A histidine followed by two prolines forms a loop at one edge of this site, beside a largely helical surface that mixes hydrophobic and charged side chains. The target is a bacterial DUF2249 domain-containing protein, and the binder is an antibody Fv.

Target: MALRWVESMNEIQLDNRGLHPPEPMIRILEALDNMNGPGKLTAIMERQPRFLFPELETRGLRYTCEPNGEGYLLTVERDA

Starting Fv: VH: EVQLVQSGAEVKKPGASVKVSCKASGYSITIGFIHWVRQAPGQGLEWMGRIDPRSGEANYAQKFQGRVTMTRDTSISTAYMELSRLRSDDTAVYYCARFQMGYWGQGTLVTVSS VL: QSVLTQPPSVSEAPRQRVTISCSGSSSKFADLDVHWYQQLPGKAPKLLIYYDDERPAGVSDRFSGSKSGTSASLAISGLQSEDEADYYCAASDSSFKNLVFGGGTKLTVL

In silico complex, binder last:
Amino acid sequence: MALRWVESMNEIQLDNRGLHPPEPMIRILEALDNMNGPGKLTAIMERQPRFLFPELETRGLRYTCEPNGEGYLLTVERDA
Amino acid sequence: EVQLVQSGAEVKKPGASVKVSCKASGYSITIGFIHWVRQAPGQGLEWMGRIDPRSGEANYAQKFQGRVTMTRDTSISTAYMELSRLRSDDTAVYYCARFQMGYWGQGTLVTVSS
Amino acid sequence: QSVLTQPPSVSEAPRQRVTISCSGSSSKFADLDVHWYQQLPGKAPKLLIYYDDERPAGVSDRFSGSKSGTSASLAISGLQSEDEADYYCAASDSSFKNLVFGGGTKLTVL
Repeated sequence: MALRWVESMNEIQLDNRGLHPPEPMIRILEALDNMNGPGKLTAIMERQPRFLFPELETRGLRYTCEPNGEGYLLTVERDA
Repeated sequence: EVQLVQSGAEVKKPGASVKVSCKASGYSITIGFIHWVRQAPGQGLEWMGRIDPRSGEANYAQKFQGRVTMTRDTSISTAYMELSRLRSDDTAVYYCARFQMGYWGQGTLVTVSS
Repeated sequence: QSVLTQPPSVSEAPRQRVTISCSGSSSKFADLDVHWYQQLPGKAPKLLIYYDDERPAGVSDRFSGSKSGTSASLAISGLQSEDEADYYCAASDSSFKNLVFGGGTKLTVL
């Protein structure tokens, strides 16, 4: 049996505060590109990354971007 | 480190097509959109469209709908823009750009002359 | 919003400050992010300002951006001859899927 019972889905947490554009976008997209199978990425952002949203939509990913303190929490999910 | 290297200048006749290439390095071509922008001599920048290299899905500016095709070959990290039914007013420098257009290719001059 | 209006040219003396405006014709302009690009003669454009007011790494703090209502501005302080260039604003259209450039502004440092 090749199936791994680690059973954990991919979970990636990024802190994009203090970074200069376009580095926050690059980090998010690179992490998503390397994600194998279902999982979740969360990123602490200083602002809504509006230019990222079309890139997520064309990938068929679900996302939310909600206020969190003085910034935002971006959550991106890939379903099974 | 991020680089976009475009194909060389081309001279075309009206009615022909041109296909400009853009080779990406530094990051996998699949991690973000590639945009295409042109600039006629003495004129401003004009957005033509973009492609998602992961899926191949493209979105074109209305002006170019029906004449432009954006594609990619991920195996050689290269995006393409093809413009058909060329006219003299398609003479321009064509650029590819990446990551919210923070990184640009060097430009490809396409001259359309009879 | 499919048109961004910039003055065709601006000029100012060395070491002074200049502003370049970018106006949208739609009330939705306030909801859009504006980017600014510098194009030196014979060169590809270079990003100066993301998201109205953020500078990429390596861009001098002499460049600043702002946006209010239907207008955005690029300010350049401490003008140098090397700042002579064309400057373009860009924003998404009202669908948030397409980009539109302003017509560009030629800056002359007298």

All structures and binding effects here are computed, and none is measured. Numbering runs sequentially along each chain, with no antibody scheme applied. Each mutant is built on, and compared with, the best design so far, the incumbent.

Heavy-chain Phe33Ser with light-chain Tyr51His is predicted to be strongly deleterious. In the starting design, heavy-chain Phe33 lies across the target's Pro54, Glu55 and Thr58, while light-chain Tyr51 rests against target Arg47. The mutant cannot be placed reliably on the target. Both side chains shrink, so lost surface is a plausible cause, though the blame cannot be divided.

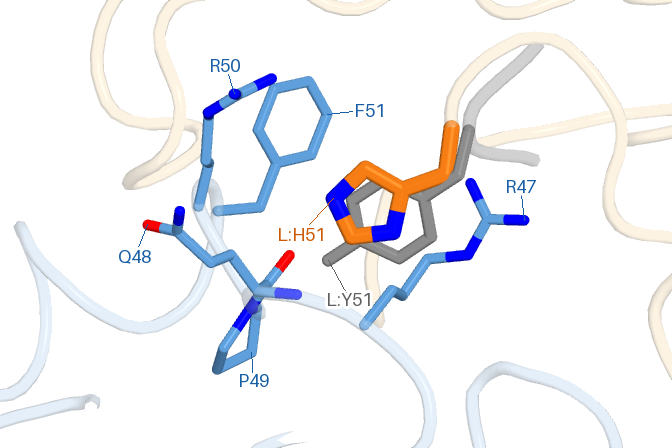
Light-chain Tyr51His, laid onto the earlier pose near target Arg47 to Phe51, with the old side chain gray, the new one orange and the target blue. Dashes in these pictures mark polar contacts in a single prediction; the text goes by what most predictions agree on, which may be fewer bonds.

Heavy-chain Tyr103Phe with light-chain Tyr50Glu underperforms badly in silico. Both tyrosines meet the target's proline pair: heavy-chain Tyr103 touches Pro22, and light-chain Tyr50, a framework residue, covers Pro21 and Pro22. No trustworthy pose emerges. Putting a carboxylate against proline rings looks more disruptive than removing a hydroxyl, but that is only an inference.

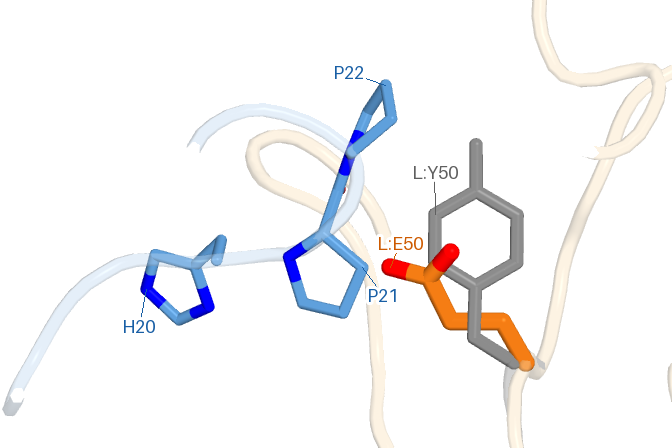
Light-chain Tyr50Glu, overlaid on the earlier pose beside target His20, Pro21 and Pro22.

With heavy-chain Phe33Leu alone, the modelled interface deteriorates sharply. The aromatic ring in CDR-H1 spanned target Pro54, Glu55 and Thr58, and with leucine the binding mode becomes uncertain. Hydrophobicity by itself seems insufficient here, perhaps because this stretch of helix suits a broad, flat side chain.

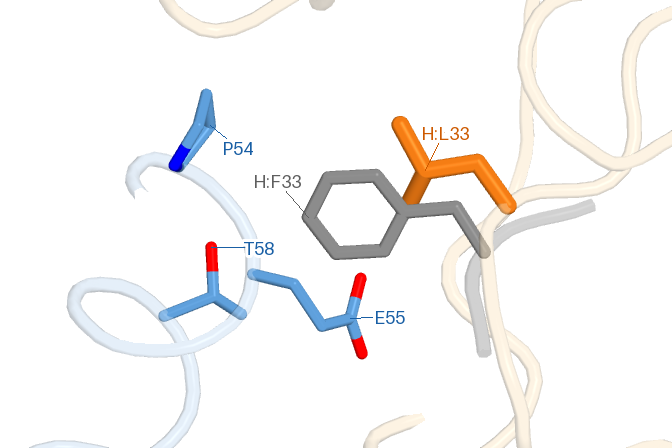
Heavy-chain Phe33Leu with target Pro54, Glu55 and Thr58.

Light-chain Arg55Tyr with light-chain Ser92Gly is predicted to be neutral. Position 55 keeps its backbone hydrogen bond to target His20, which needs no particular side chain, and Ser92 had only grazed target Phe51. Elsewhere, light-chain tyrosines gain contacts while CDR-H1 loses some, including those of heavy-chain Phe33 with target Pro54 and Thr58. The starting design remains the incumbent.

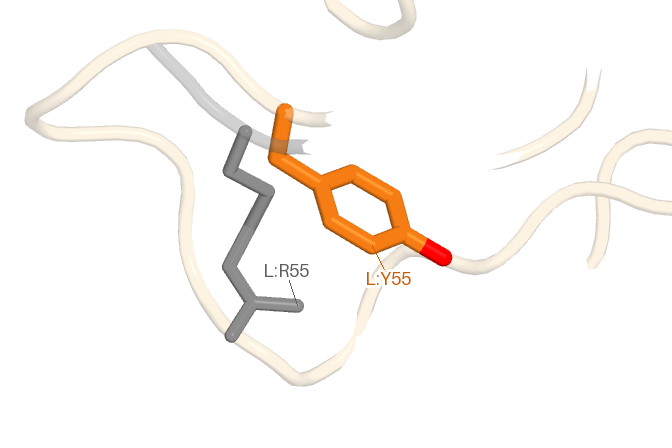
Light-chain Arg55Tyr, with no target residue near enough to draw.

Heavy-chain Gly102Tyr with light-chain Phe96Arg is predicted to bind far better. The CDR-H3 glycine made no lasting contact, whereas tyrosine lies against target Pro21 and Pro22, a favorable pairing of aromatic and proline rings. In CDR-L3, a phenylalanine that merely brushed target Pro54 becomes an arginine forming a salt bridge with target Glu57. Either could explain the gain, and both are carried forward.

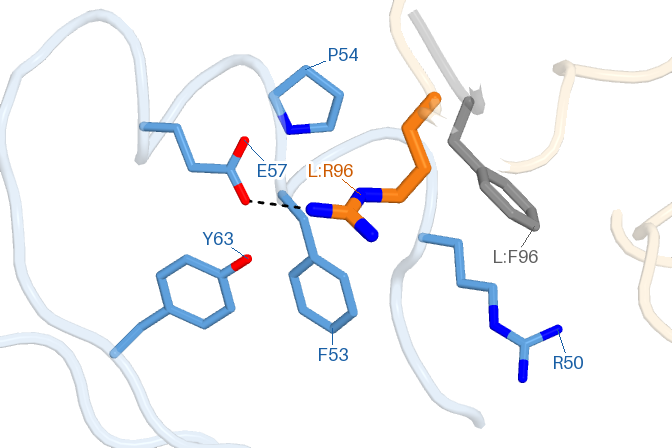
Light-chain Phe96Arg among target Arg50, Phe53, Pro54, Glu57 and Tyr63.

Heavy-chain Ile31Leu outperforms the new incumbent in silico. Both isomers nestle against target Leu29 and Glu30, but with leucine, the backbone hydrogen bond to target Arg59 comes from position 31 instead of heavy-chain Thr30. Moving the side chain's branch away from the backbone may let CDR-H1 settle more comfortably. Leucine is kept.

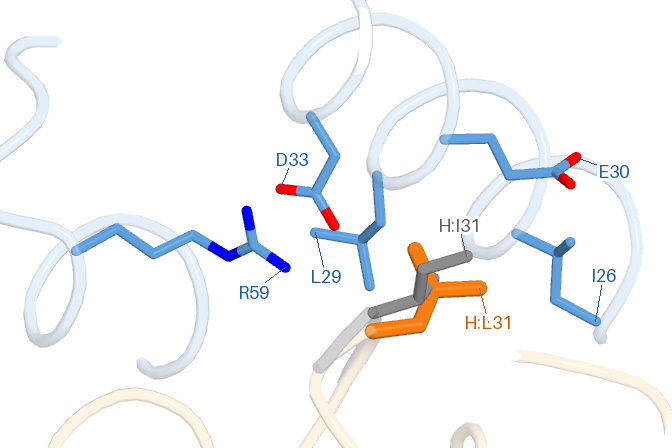
Heavy-chain Ile31Leu near target Ile26, Leu29, Glu30, Asp33 and Arg59.

Heavy-chain Glu57Gln makes no appreciable difference to predicted binding. This CDR-H2 residue only skims target Thr58 in either form, so its charge apparently matters little. The incumbent stands.

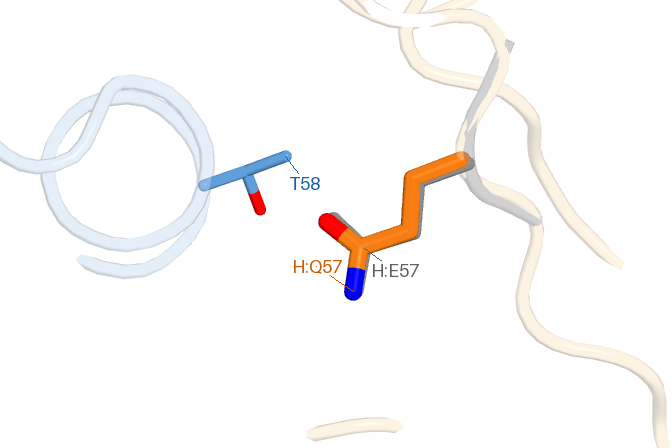
Heavy-chain Glu57Gln beside target Thr58.

The modelled interface deteriorates with heavy-chain Arg54Lys plus heavy-chain Tyr102Phe. Lysine preserves the salt bridge to target Asp33 and remains near the like charge of target Arg59, but no longer lies against that side chain as the flat-ended arginine did. Phe102 still covers both target prolines. Hydrogen bonds from heavy-chain Asp52 to target Thr58 and from light-chain Arg55 to target His20 also vanish. The contacts cast more suspicion on the lysine, without isolating it.

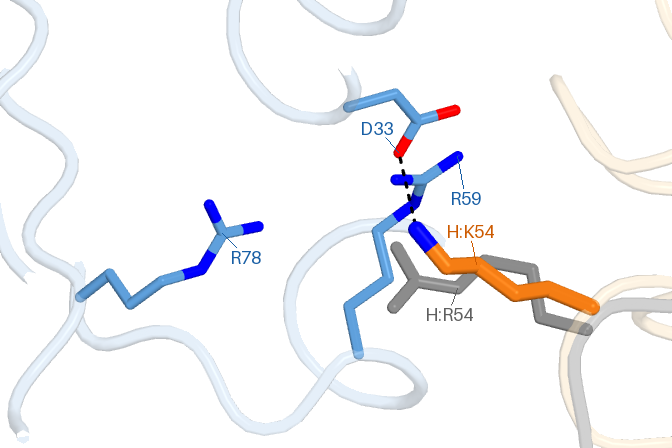
Heavy-chain Arg54Lys with target Asp33, Arg59 and Arg78.

Light-chain Asp33Arg with light-chain Tyr50Pro is predicted to bind worse. The CDR-L1 aspartate formed a salt bridge with target Arg50, and arginine puts a positive charge there instead. Proline at light-chain 50 still touches target Pro21, but offers less surface and constrains the backbone. Charge repulsion and the lost ring are both credible causes.

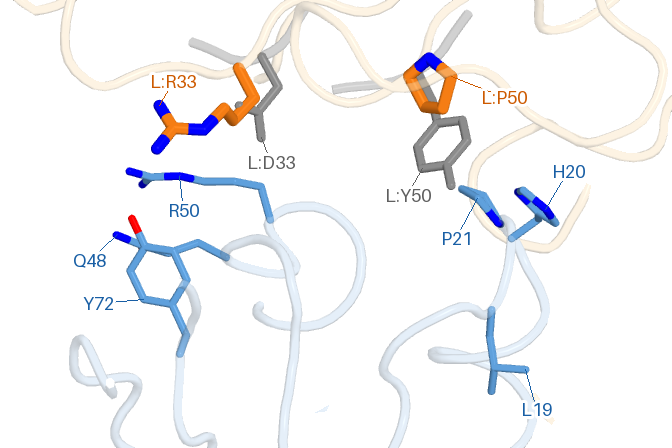
Light-chain Asp33Arg and Tyr50Pro near target His20, Pro21, Gln48 and Arg50.

Heavy-chain Tyr27Phe with light-chain Pro56Asp performs on a par with the incumbent in silico. Phenylalanine meets target Ile26 and Glu30 just as tyrosine did, suggesting that the hydroxyl is dispensable. Aspartate, like the proline before it, is only in marginal contact with target His20 and Pro21. Neither change is kept.

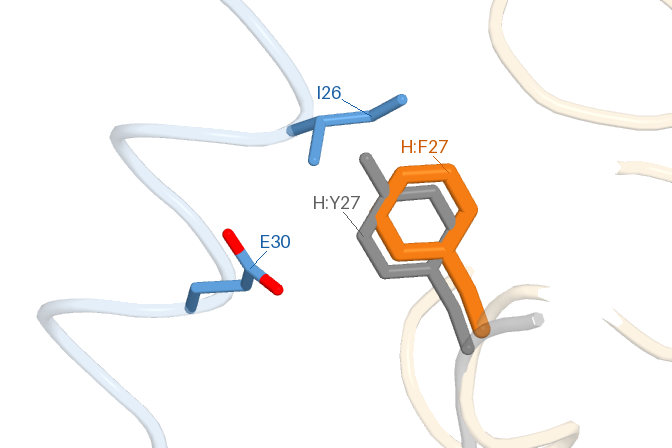
Heavy-chain Tyr27Phe against target Ile26 and Glu30.

Heavy-chain Leu31Ile with light-chain Arg96Phe, restoring two starting residues, is predicted to be highly deleterious. The salt bridge to target Glu57 disappears, and the hydrogen bond to target Arg59 returns to heavy-chain Thr30. The light chain also loses contacts with target Arg47, Arg50 and Phe51. Heavy-chain Tyr102 is still present, so it cannot sustain the gains alone. Since the drop seems larger than leucine's earlier benefit, Arg96 probably contributes too.

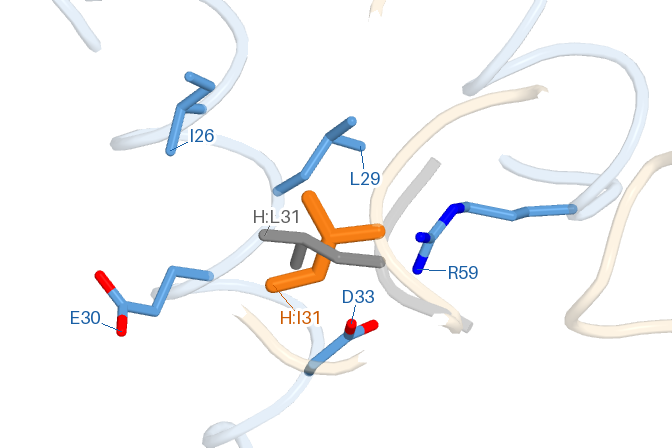
Heavy-chain Leu31Ile near target Ile26, Leu29, Glu30, Asp33 and Arg59.

For light-chain Arg55Asn, the predicted effect is neutral. The backbone hydrogen bond to target His20 survives, as it did with tyrosine, so this position appears tolerant. Heavy-chain Tyr103 slips off target Pro22 at no evident cost. The incumbent is unchanged.

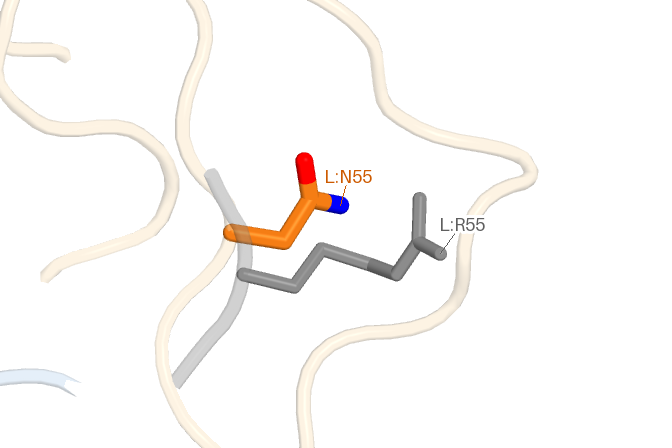
Light-chain Arg55Asn, with no target residue within drawing range.

Light-chain His35Trp with light-chain Pro56His is predicted to be beneficial. His35 touched only target Phe51, while the larger indole reaches Pro21 as well. The new His56 leans on target His20 and hydrogen-bonds to the backbone of Pro21, contacts that neither proline nor aspartate achieved. Light-chain Tyr50 also engages target His20, although light-chain Arg55 loses its bond there. Fuller enclosure of the loop may explain the gain, and the pair joins the incumbent with the credit undivided.

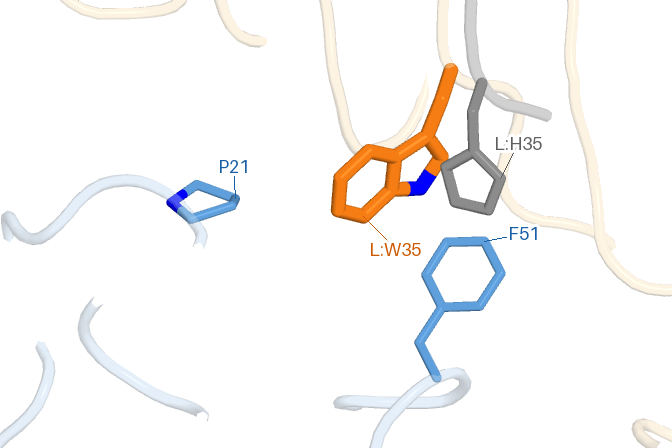
Light-chain His35Trp with target Pro21 and Phe51.

Heavy-chain Phe33Leu with light-chain Asp33Asn is predicted to bind much worse. Leucine retains target Glu55 and Thr58 but misses Pro54, while asparagine reduces the salt bridge with target Arg50 to a hydrogen bond. Heavy-chain Asp52 also loses its bond to target Thr58, and light-chain Trp35 leaves target Pro21. Leucine alone was very costly earlier, so this says little about the asparagine.

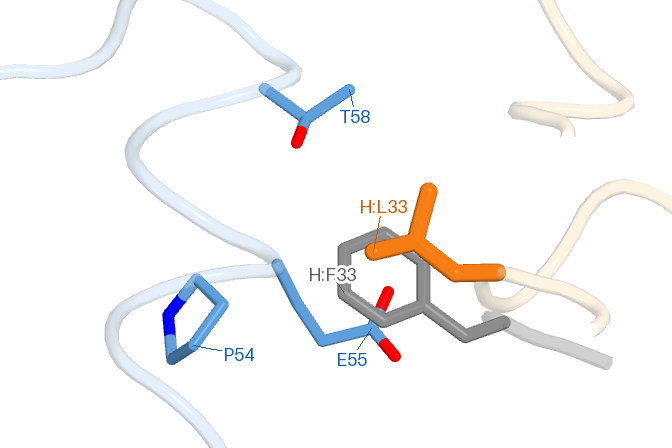
Heavy-chain Phe33Leu facing target Pro54, Glu55 and Thr58.

Light-chain Tyr50Asn underperforms by a wide margin in silico. Tyrosine hydrogen-bonded to target His20 and covered both His20 and Pro21, whereas asparagine reaches only Pro21. Light-chain His56 loses its hold on target His20 too, and new contacts from light-chain Tyr51 and Glu54 fail to compensate. The large ring probably organizes this corner, which also fits the results with glutamate and proline.

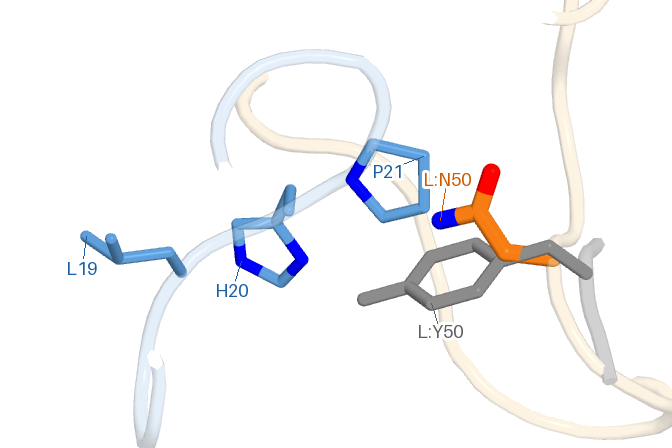
Light-chain Tyr50Asn beside target Leu19, His20 and Pro21.

With light-chain Tyr51Phe, the modelled interface holds about steady. The ring still rests on target Arg47 and Gln48, and the backbone bond to Arg47 persists. Only the hydrogen bond to the backbone of Gln48 goes, and it seems to be worth little. The incumbent keeps its tyrosine.

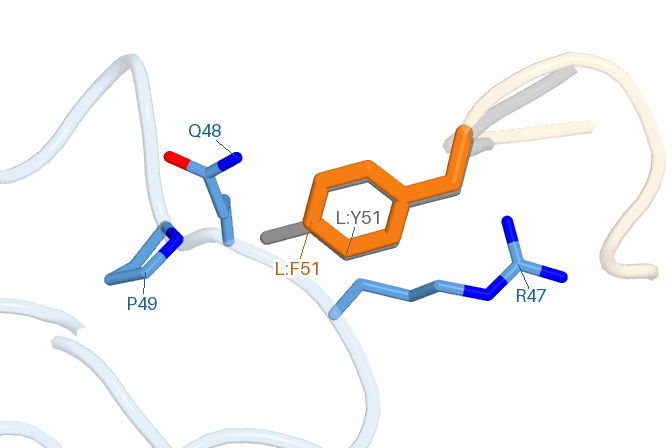
Light-chain Tyr51Phe with target Arg47, Gln48 and Pro49.

Heavy-chain Tyr103Arg is predicted to be severely deleterious. Tyrosine lay against target Pro22, while arginine finds no stable partner, and light-chain His56 comes away from target His20. The Pro22 contact was lost harmlessly in an earlier mutant, so it does not fully explain the result. The added charge or an altered CDR-H3 shape may be involved.

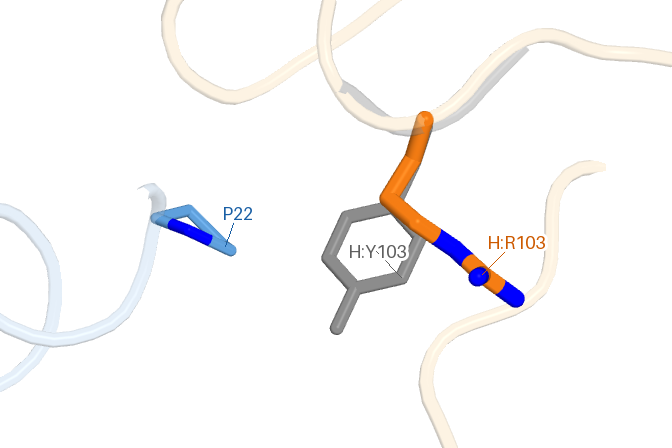
Heavy-chain Tyr103Arg near target Pro22.

The best design overall carries heavy-chain Ile31Leu and Gly102Tyr with light-chain His35Trp, Pro56His and Phe96Arg. Its interface is modelled with confidence, and it is predicted to bind far better than the starting Fv.

Final Fv: VH: EVQLVQSGAEVKKPGASVKVSCKASGYSITLGFIHWVRQAPGQGLEWMGRIDPRSGEANYAQKFQGRVTMTRDTSISTAYMELSRLRSDDTAVYYCARFQMYYWGQGTLVTVSS VL: QSVLTQPPSVSEAPRQRVTISCSGSSSKFADLDVWWYQQLPGKAPKLLIYYDDERHAGVSDRFSGSKSGTSASLAISGLQSEDEADYYCAASDSSRKNLVFGGGTKLTVL

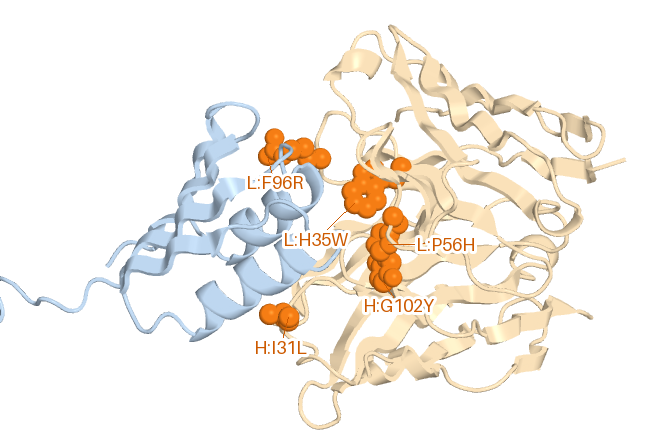
The whole final complex, with the target pale blue, the binder pale orange and side chains that differ from the start as orange spheres.

Against this target, the predictions favor aromatic rings around its His20, Pro21 and Pro22. Light-chain Tyr50 and heavy-chain Tyr103 have the clearest individual support, while heavy-chain Tyr102 and light-chain Trp35 and His56 arrived in beneficial pairs, with Trp35 also reaching target Phe51. On the helices, they favor phenylalanine at heavy-chain 33 over target Pro54 to Thr58, and leucine at heavy-chain 31 against target Leu29 and Glu30.

With less direct evidence, they also favor complementary charges: light-chain Arg96 for target Glu57, light-chain Asp33 for target Arg50, and heavy-chain Arg54 for target Asp33. Heavy-chain 57 and light-chain 55 tolerate the changes tried, and phenylalanine appears adequate at heavy-chain 27 and light-chain 51. What the predictions advise against is shrinking heavy-chain Phe33 or light-chain Tyr50, swapping the rings beside the target's prolines for charged residues, and placing a positive charge opposite target Arg50.